# Designing a minibinder against an archaeal zinc ribbon protein

A tryptophan sits on a helix of the target, a zinc ribbon domain-containing protein from a Candidatus Bathyarchaeota archaeon. Around it, helices and loops present a mix of hydrophobic and polar side chains.

Target sequence: MPMHCLRCGGQLNPDAKEPLCYYCKSEVAREMISNNPAWALRVALEALSDELNDLKTQIQTLKKDINILYETIKQKV

Starting binder, 68 residues: SSEPERVLARMSGSEGIQFYAMLRRIADSGDPDPFSDAQLASVSPAVREGYALARKRPREFIEAVLPN

Backbone model:
Amino acid sequence: MPMHCLRCGGQLNPDAKEPLCYYCKSEVAREMISNNPAWALRVALEALSDELNDLKTQIQTLKKDINILYETIKQKV
Amino acid sequence: SSEPERVLARMSGSEGIQFYAMLRRIADSGDPDPFSDAQLASVSPAVREGYALARKRPREFIEAVLPN
């Protein structure tokens, strides 16, 4: 079943990750900043926190990969 | 903290934007249940739970999230 935008009702692309089209998402974000700036700030901080956690996970994965490569190289020497 | 604040605290940034859009539509239409089952299936459990609570107490949630 194709998703439809929560705001405008328009059909979303098959690869859409959330039920808001690009235009409506930007309009809602602007409305949040204007109408509830305290909540808009909280939402932005939580989005930033989520991005930081994702980066931390990627860094941990890279550190493990680097260690495996290092151990592999060490065994050849 | 209030129930709307607790509900919002469980949401990611994207979930919060979706929830705001849903509350705005409830407030603008005056219909506490303007969404189809398919639309409700498209949001996360956290957003659906918040919506279910907001349907029961729309004024409380609208005042907390849409103060203007």

All structures and binding effects here are computed rather than measured. Each variant is built on the working design, the best so far, and compared with it. Swaps are always in the binder.

## The binder's tail and helical faces

N68Q lengthens the terminal residue, which hydrogen bonds to the backbone of target N35. The swap is predicted to be neutral, so the working design stays. Q68 finds no lasting partner, suggesting that the bond is dispensable.

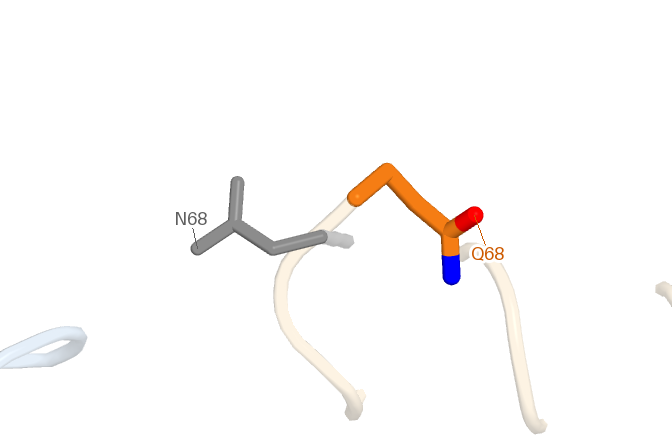
N68Q, with the old binder laid onto the new pose, the old side chain gray and the new orange; target residues, blue elsewhere, are too distant to appear. Throughout, dashed lines are the polar contacts of just the one model drawn; the text follows the consensus of the predictions, so the two can differ.

Y20W changes a helix 2 residue that lies against target V28, E31, M32 and W39 and hydrogen bonds to N35. Predicted affinity is about unchanged. W20 keeps target V28, E31 and M32, meets N36 and bonds to E31, so either ring seems able to cover this patch.

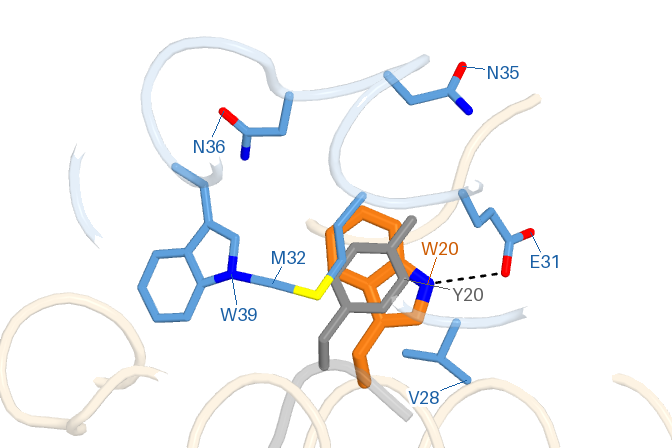
Y20W with target V28, E31, M32, N35, N36 and W39.

L8Y enlarges the helix 1 residue resting on target W39. This is predicted to be neutral. Tyrosine meets the same tryptophan, probably supplying comparable nonpolar surface.

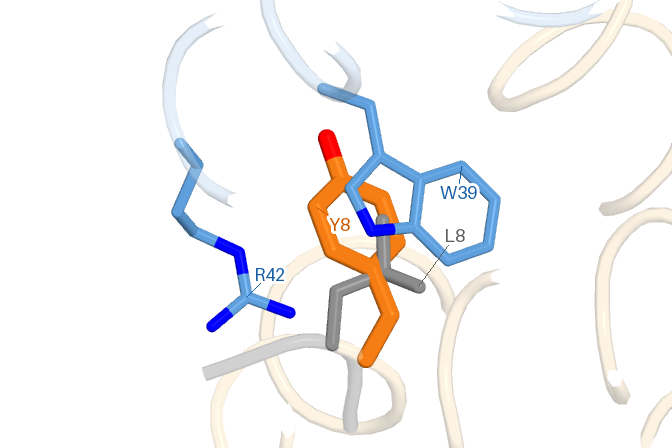
L8Y with target W39 and R42.

S42N alters a helix 3 residue touching target M3 and P19. It is expected neither to help nor to hurt. Asparagine keeps both neighbors without adding a hydrogen bond.

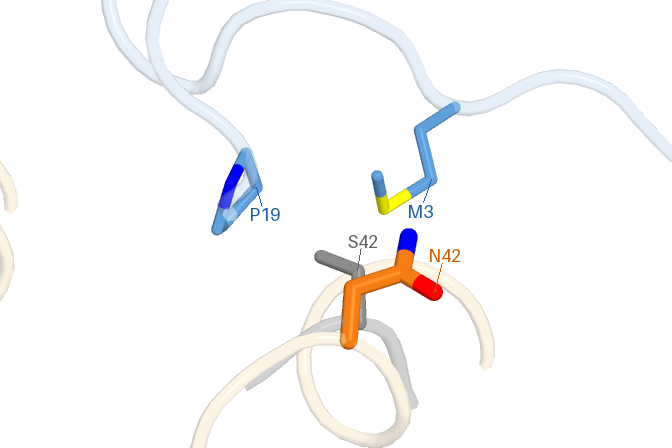
S42N with target M3 and P19.

S14R+I17E+Q39T replaces a serine bonded to target E18, an isoleucine against target V28, M32 and V43, and a glutamine grazing target H4, C5 and L6. The result is a large predicted loss, and the binder cannot be reliably placed. Burying glutamate among hydrophobic residues is a plausible cause, but no swap is isolated.

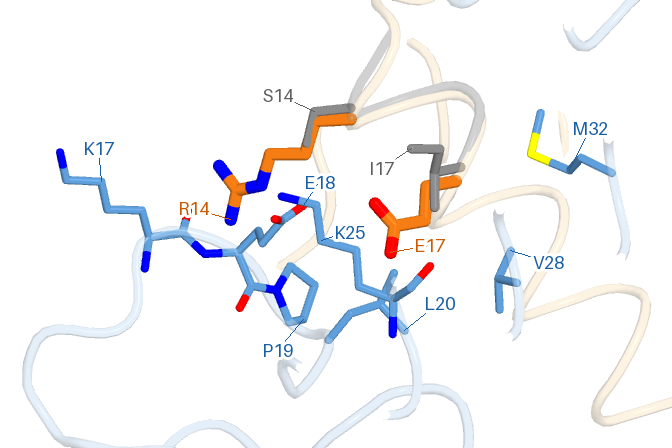
I17E and S14R laid onto the earlier pose, with target K17, E18, P19, L20, K25, V28 and M32.

E5A+A64S+V65F changes one residue without a stable target contact and two in helix 5 whose backbones bond to target N36; V65 also touches target W39. The combination is predicted to be neutral. S64 and F65 only brush the target, while binder A21 gains target L20 and binder Q39 gains target H4, which may compensate.

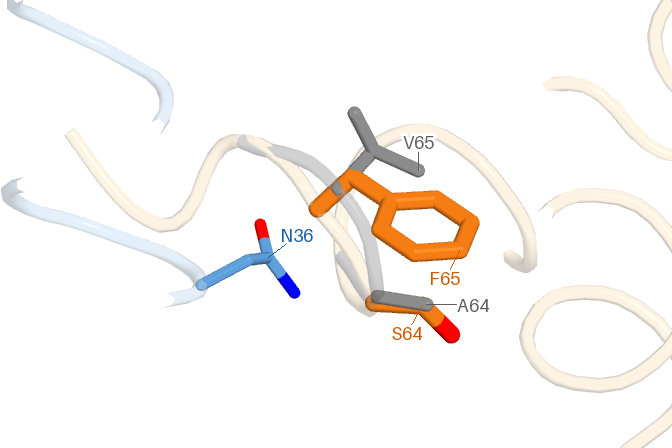
V65F and A64S near target N36, with the old binder laid onto the new pose.

## The target's helices and neighboring loops

Y20K puts lysine in place of the ring covering target V28, E31, M32 and W39. Predicted affinity decreases sharply, and no dependable binding mode emerges. Since tryptophan is tolerated, the patch probably needs a broad surface that a slender, charged chain cannot supply, even with target E31 nearby.

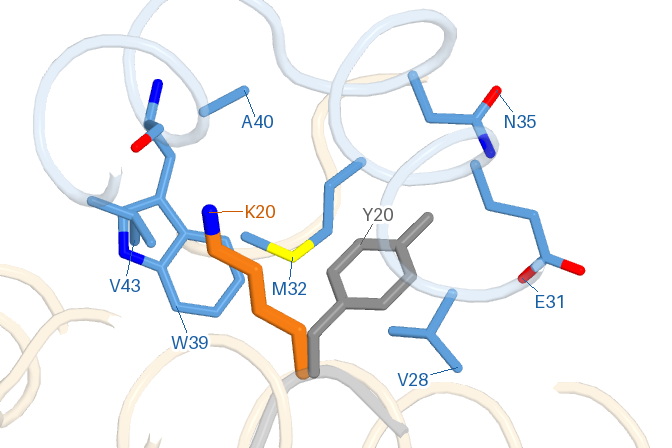
Y20K laid onto the earlier pose, with target V28, E31, M32, N35, W39, A40 and V43.

S12N changes a loop residue that skims target E46. The predicted effect is neutral. N12 also reaches target D50, but both contacts are faint, as expected at an interface edge.

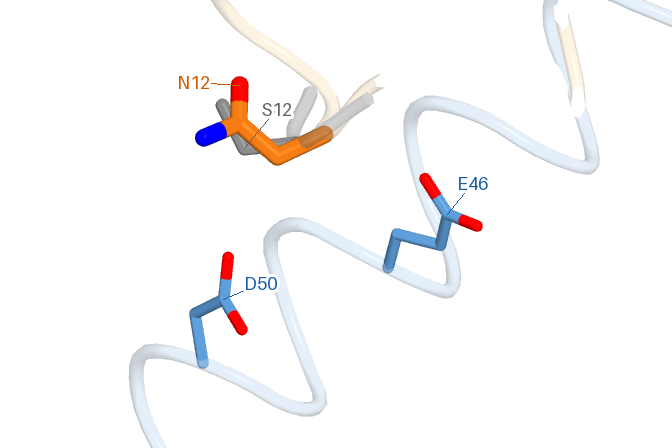
S12N with target E46 and D50.

L8D replaces the leucine on target W39 with aspartate. It is predicted to be strongly deleterious, leaving the binder's placement uncertain. Unlike leucine or tyrosine, a carboxylate offers little nonpolar surface and is costly to strip of water, which likely explains the loss.

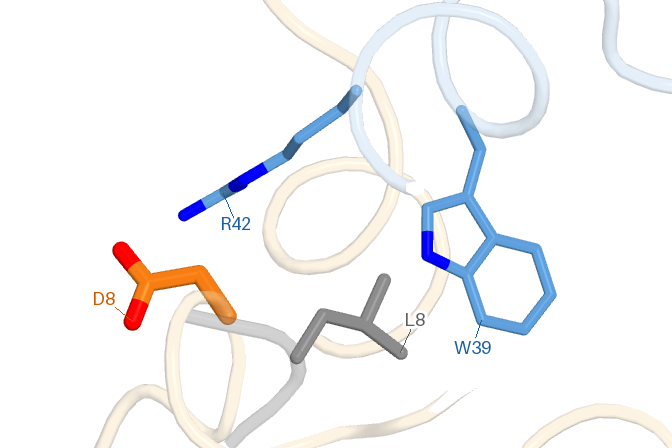
L8D laid onto the earlier pose, with target W39 and R42.

S14G removes the hydroxyl bonded to target E18. Predicted affinity holds steady. Glycine makes only glancing contact, so that bond appears to contribute little.

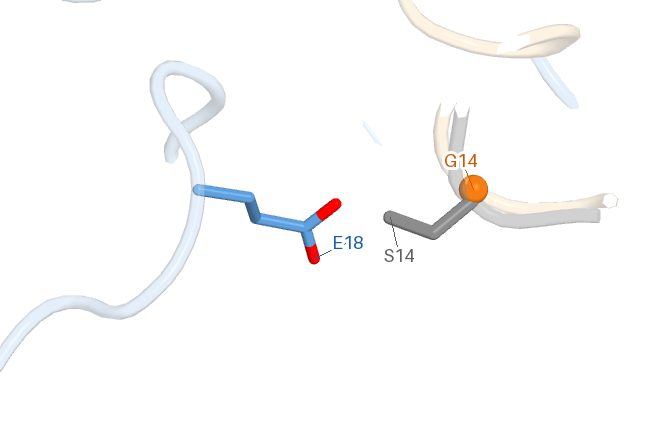
S14G with target E18.

L8F+A21I+V43S changes the leucine on target W39, an alanine just reaching target L20 and V28, and a loop valine on target L6. It is expected to hurt badly, and yields no trustworthy complex. Crowding at binder position 21 is possible, but the three effects cannot be separated.

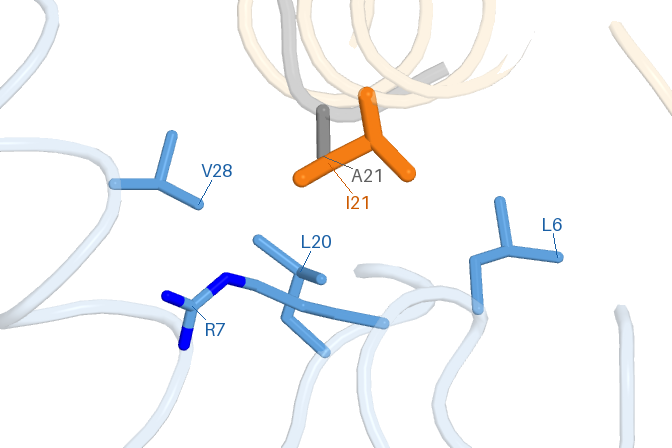
A21I with target L6, R7, L20 and V28.

N68D makes the residue bonded to the backbone of target N35 acidic. There is no clear predicted gain or loss, and the starting sequence remains the working design. D68 touches and bonds to target N35; as with glutamine, the details here seem unimportant.

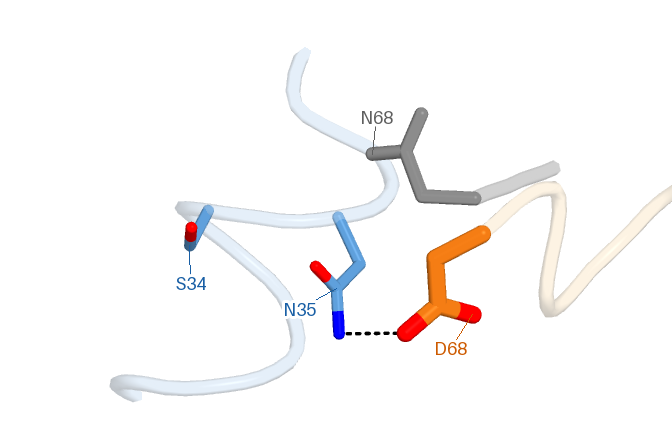
N68D with target S34 and N35.

## Around target W39 and R42

A9M extends a helix 1 alanine that scarcely reaches target R42. The swap is predicted to strengthen binding and enters the working design. M9 lies against target W39 and R42, and its backbone bonds to R42. Binder L8 also gains target M32 and N36, although hydrogen bonds to target E18 disappear. The long, flexible side chain probably covers surface that alanine leaves bare.

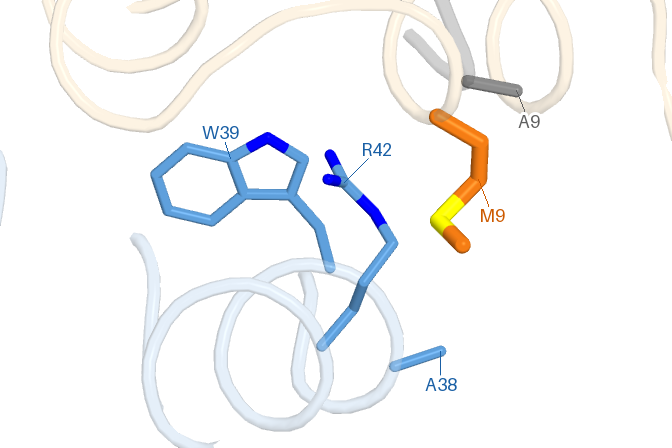
A9M with target A38, W39 and R42, the old binder laid onto the new pose.

L8F, now alone, replaces a leucine touching target M32, N36 and W39. It is predicted to weaken binding and is dropped. F8 keeps target W39 and makes backbone bonds to it and R42, but binder M9 loses the tryptophan. Tyrosine is tolerated beside A9, so a ring here may compete with the larger M9.

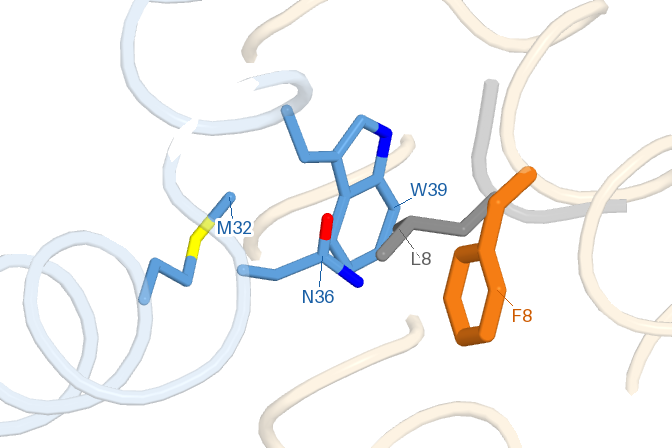
L8F with target M32, N36 and W39.

L8V+I17Y+A64F changes that same leucine, an isoleucine now against target V28, A29 and W39, and an alanine grazing target N36. Predicted affinity increases, and all three swaps carry forward. Y17 spans target K25, V28, A29, M32 and V43. V8 and F64 both meet target W39, and their backbones bond to target R42 and N36, respectively. Broader aromatic coverage may contribute, though the gain belongs to the set.

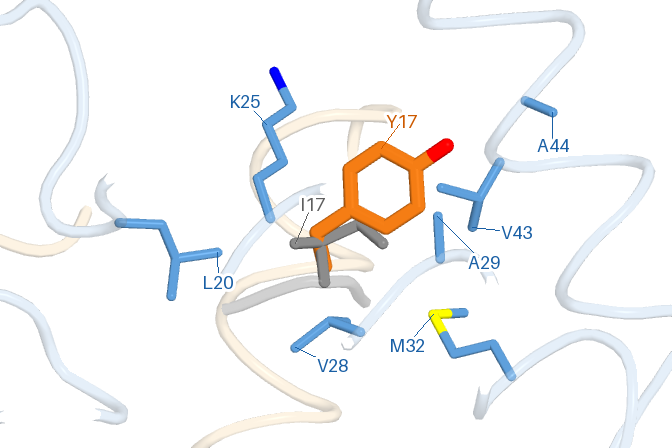
I17Y with target L20, K25, V28, A29, M32, V43 and A44.

G13I adds a side chain where helix 2 only skirts target V43, E46 and A47. It is predicted to be beneficial and joins the working design. I13 nestles against target W39, R42, V43 and E46, while binder M9 recovers the W39 contact and R42 bond lost in the previous step. Isoleucine likely fills a gap and may also steady the helix.

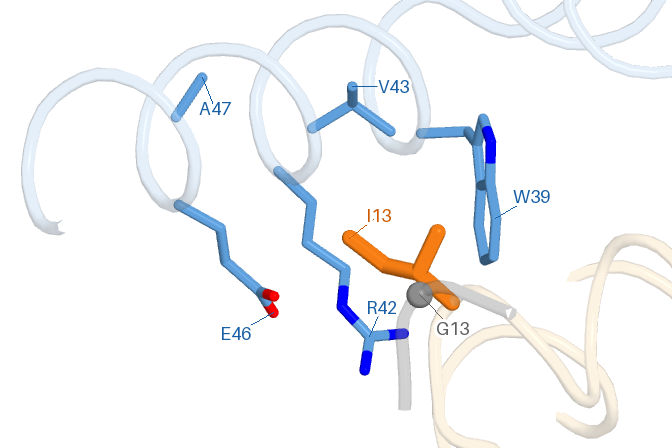
G13I with target W39, R42, V43, E46 and A47.

## Binder helices 3 and 1

Q39S shortens a helix 3 residue in light contact with target H4 and C5. The swap brings a large predicted loss and is discarded. No reliable bound arrangement is found, which those sparse contacts do not explain. The result also makes Q39T a possible contributor to the loss with S14R+I17E+Q39T.

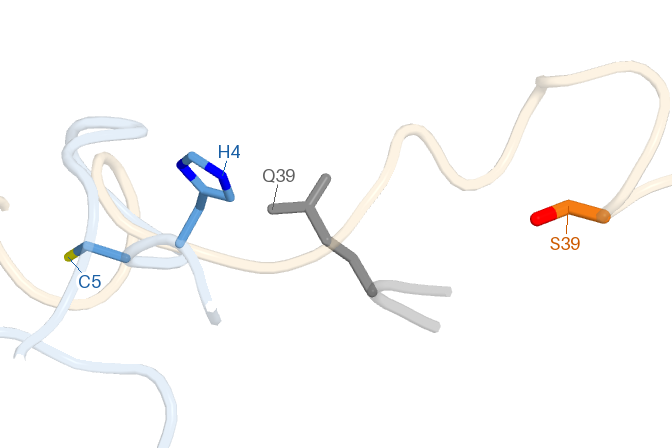
Q39S laid onto the earlier pose, with target H4 and C5.

M9S replaces the methionine lying across target W39 and R42. It is predicted to weaken binding greatly and is not kept. S9 hardly reaches target R42, and binder I13 and Y17 both lose target W39. Together with A9M, this suggests that a long nonpolar side chain supports the surrounding cluster.

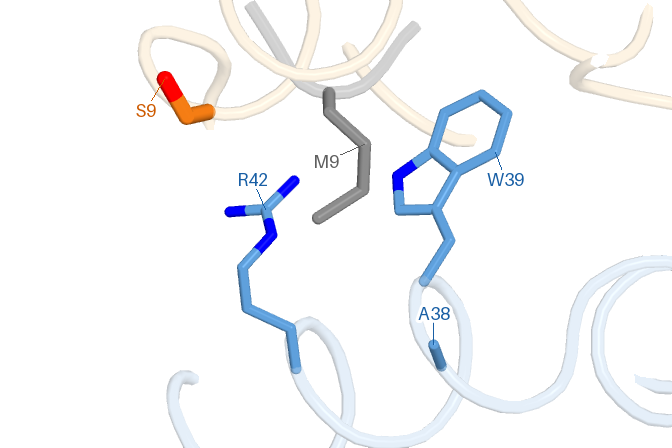
M9S with target A38, W39 and R42.

## The whole interface

The best design carries L8V+A9M+G13I+I17Y+A64F, with a large predicted gain over the start and a confidently modelled interface.

Final sequence: SSEPERVVMRMSISEGYQFYAMLRRIADSGDPDPFSDAQLASVSPAVREGYALARKRPREFIEFVLPN

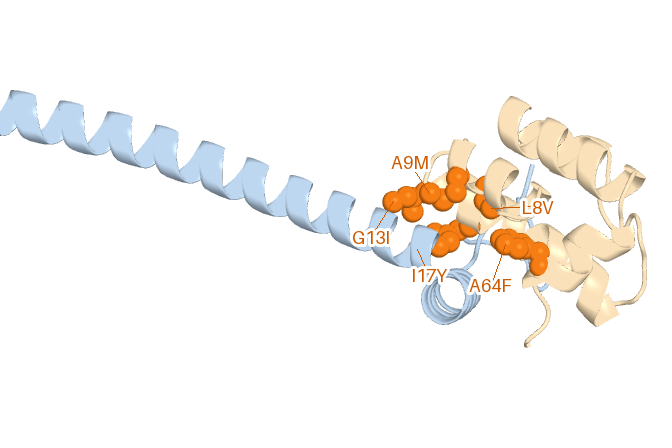
The final complex, with the target pale blue, the binder pale orange and side chains that differ from the start as orange spheres.

The predictions favor a binder that surrounds target W39 with hydrophobic side chains: a modest aliphatic residue at binder position 8, methionine at 9 and isoleucine at 13, the latter two also covering target R42. Beside them, target V28 and M32 suit an aromatic ring at binder position 20 and accept tyrosine at 17, whose benefit is seen only in combination. Binder Q18, M22, F35 and V43 cover target L6, though none is tested alone.

Polar contacts from binder positions 12, 14, 42 and 68 appear to offer little leverage. The predictions disfavor aspartate at 8, lysine at 20, phenylalanine at 8 beside M9, and a small residue at 9. They also favor keeping binder Q39, despite its slight contact with the target.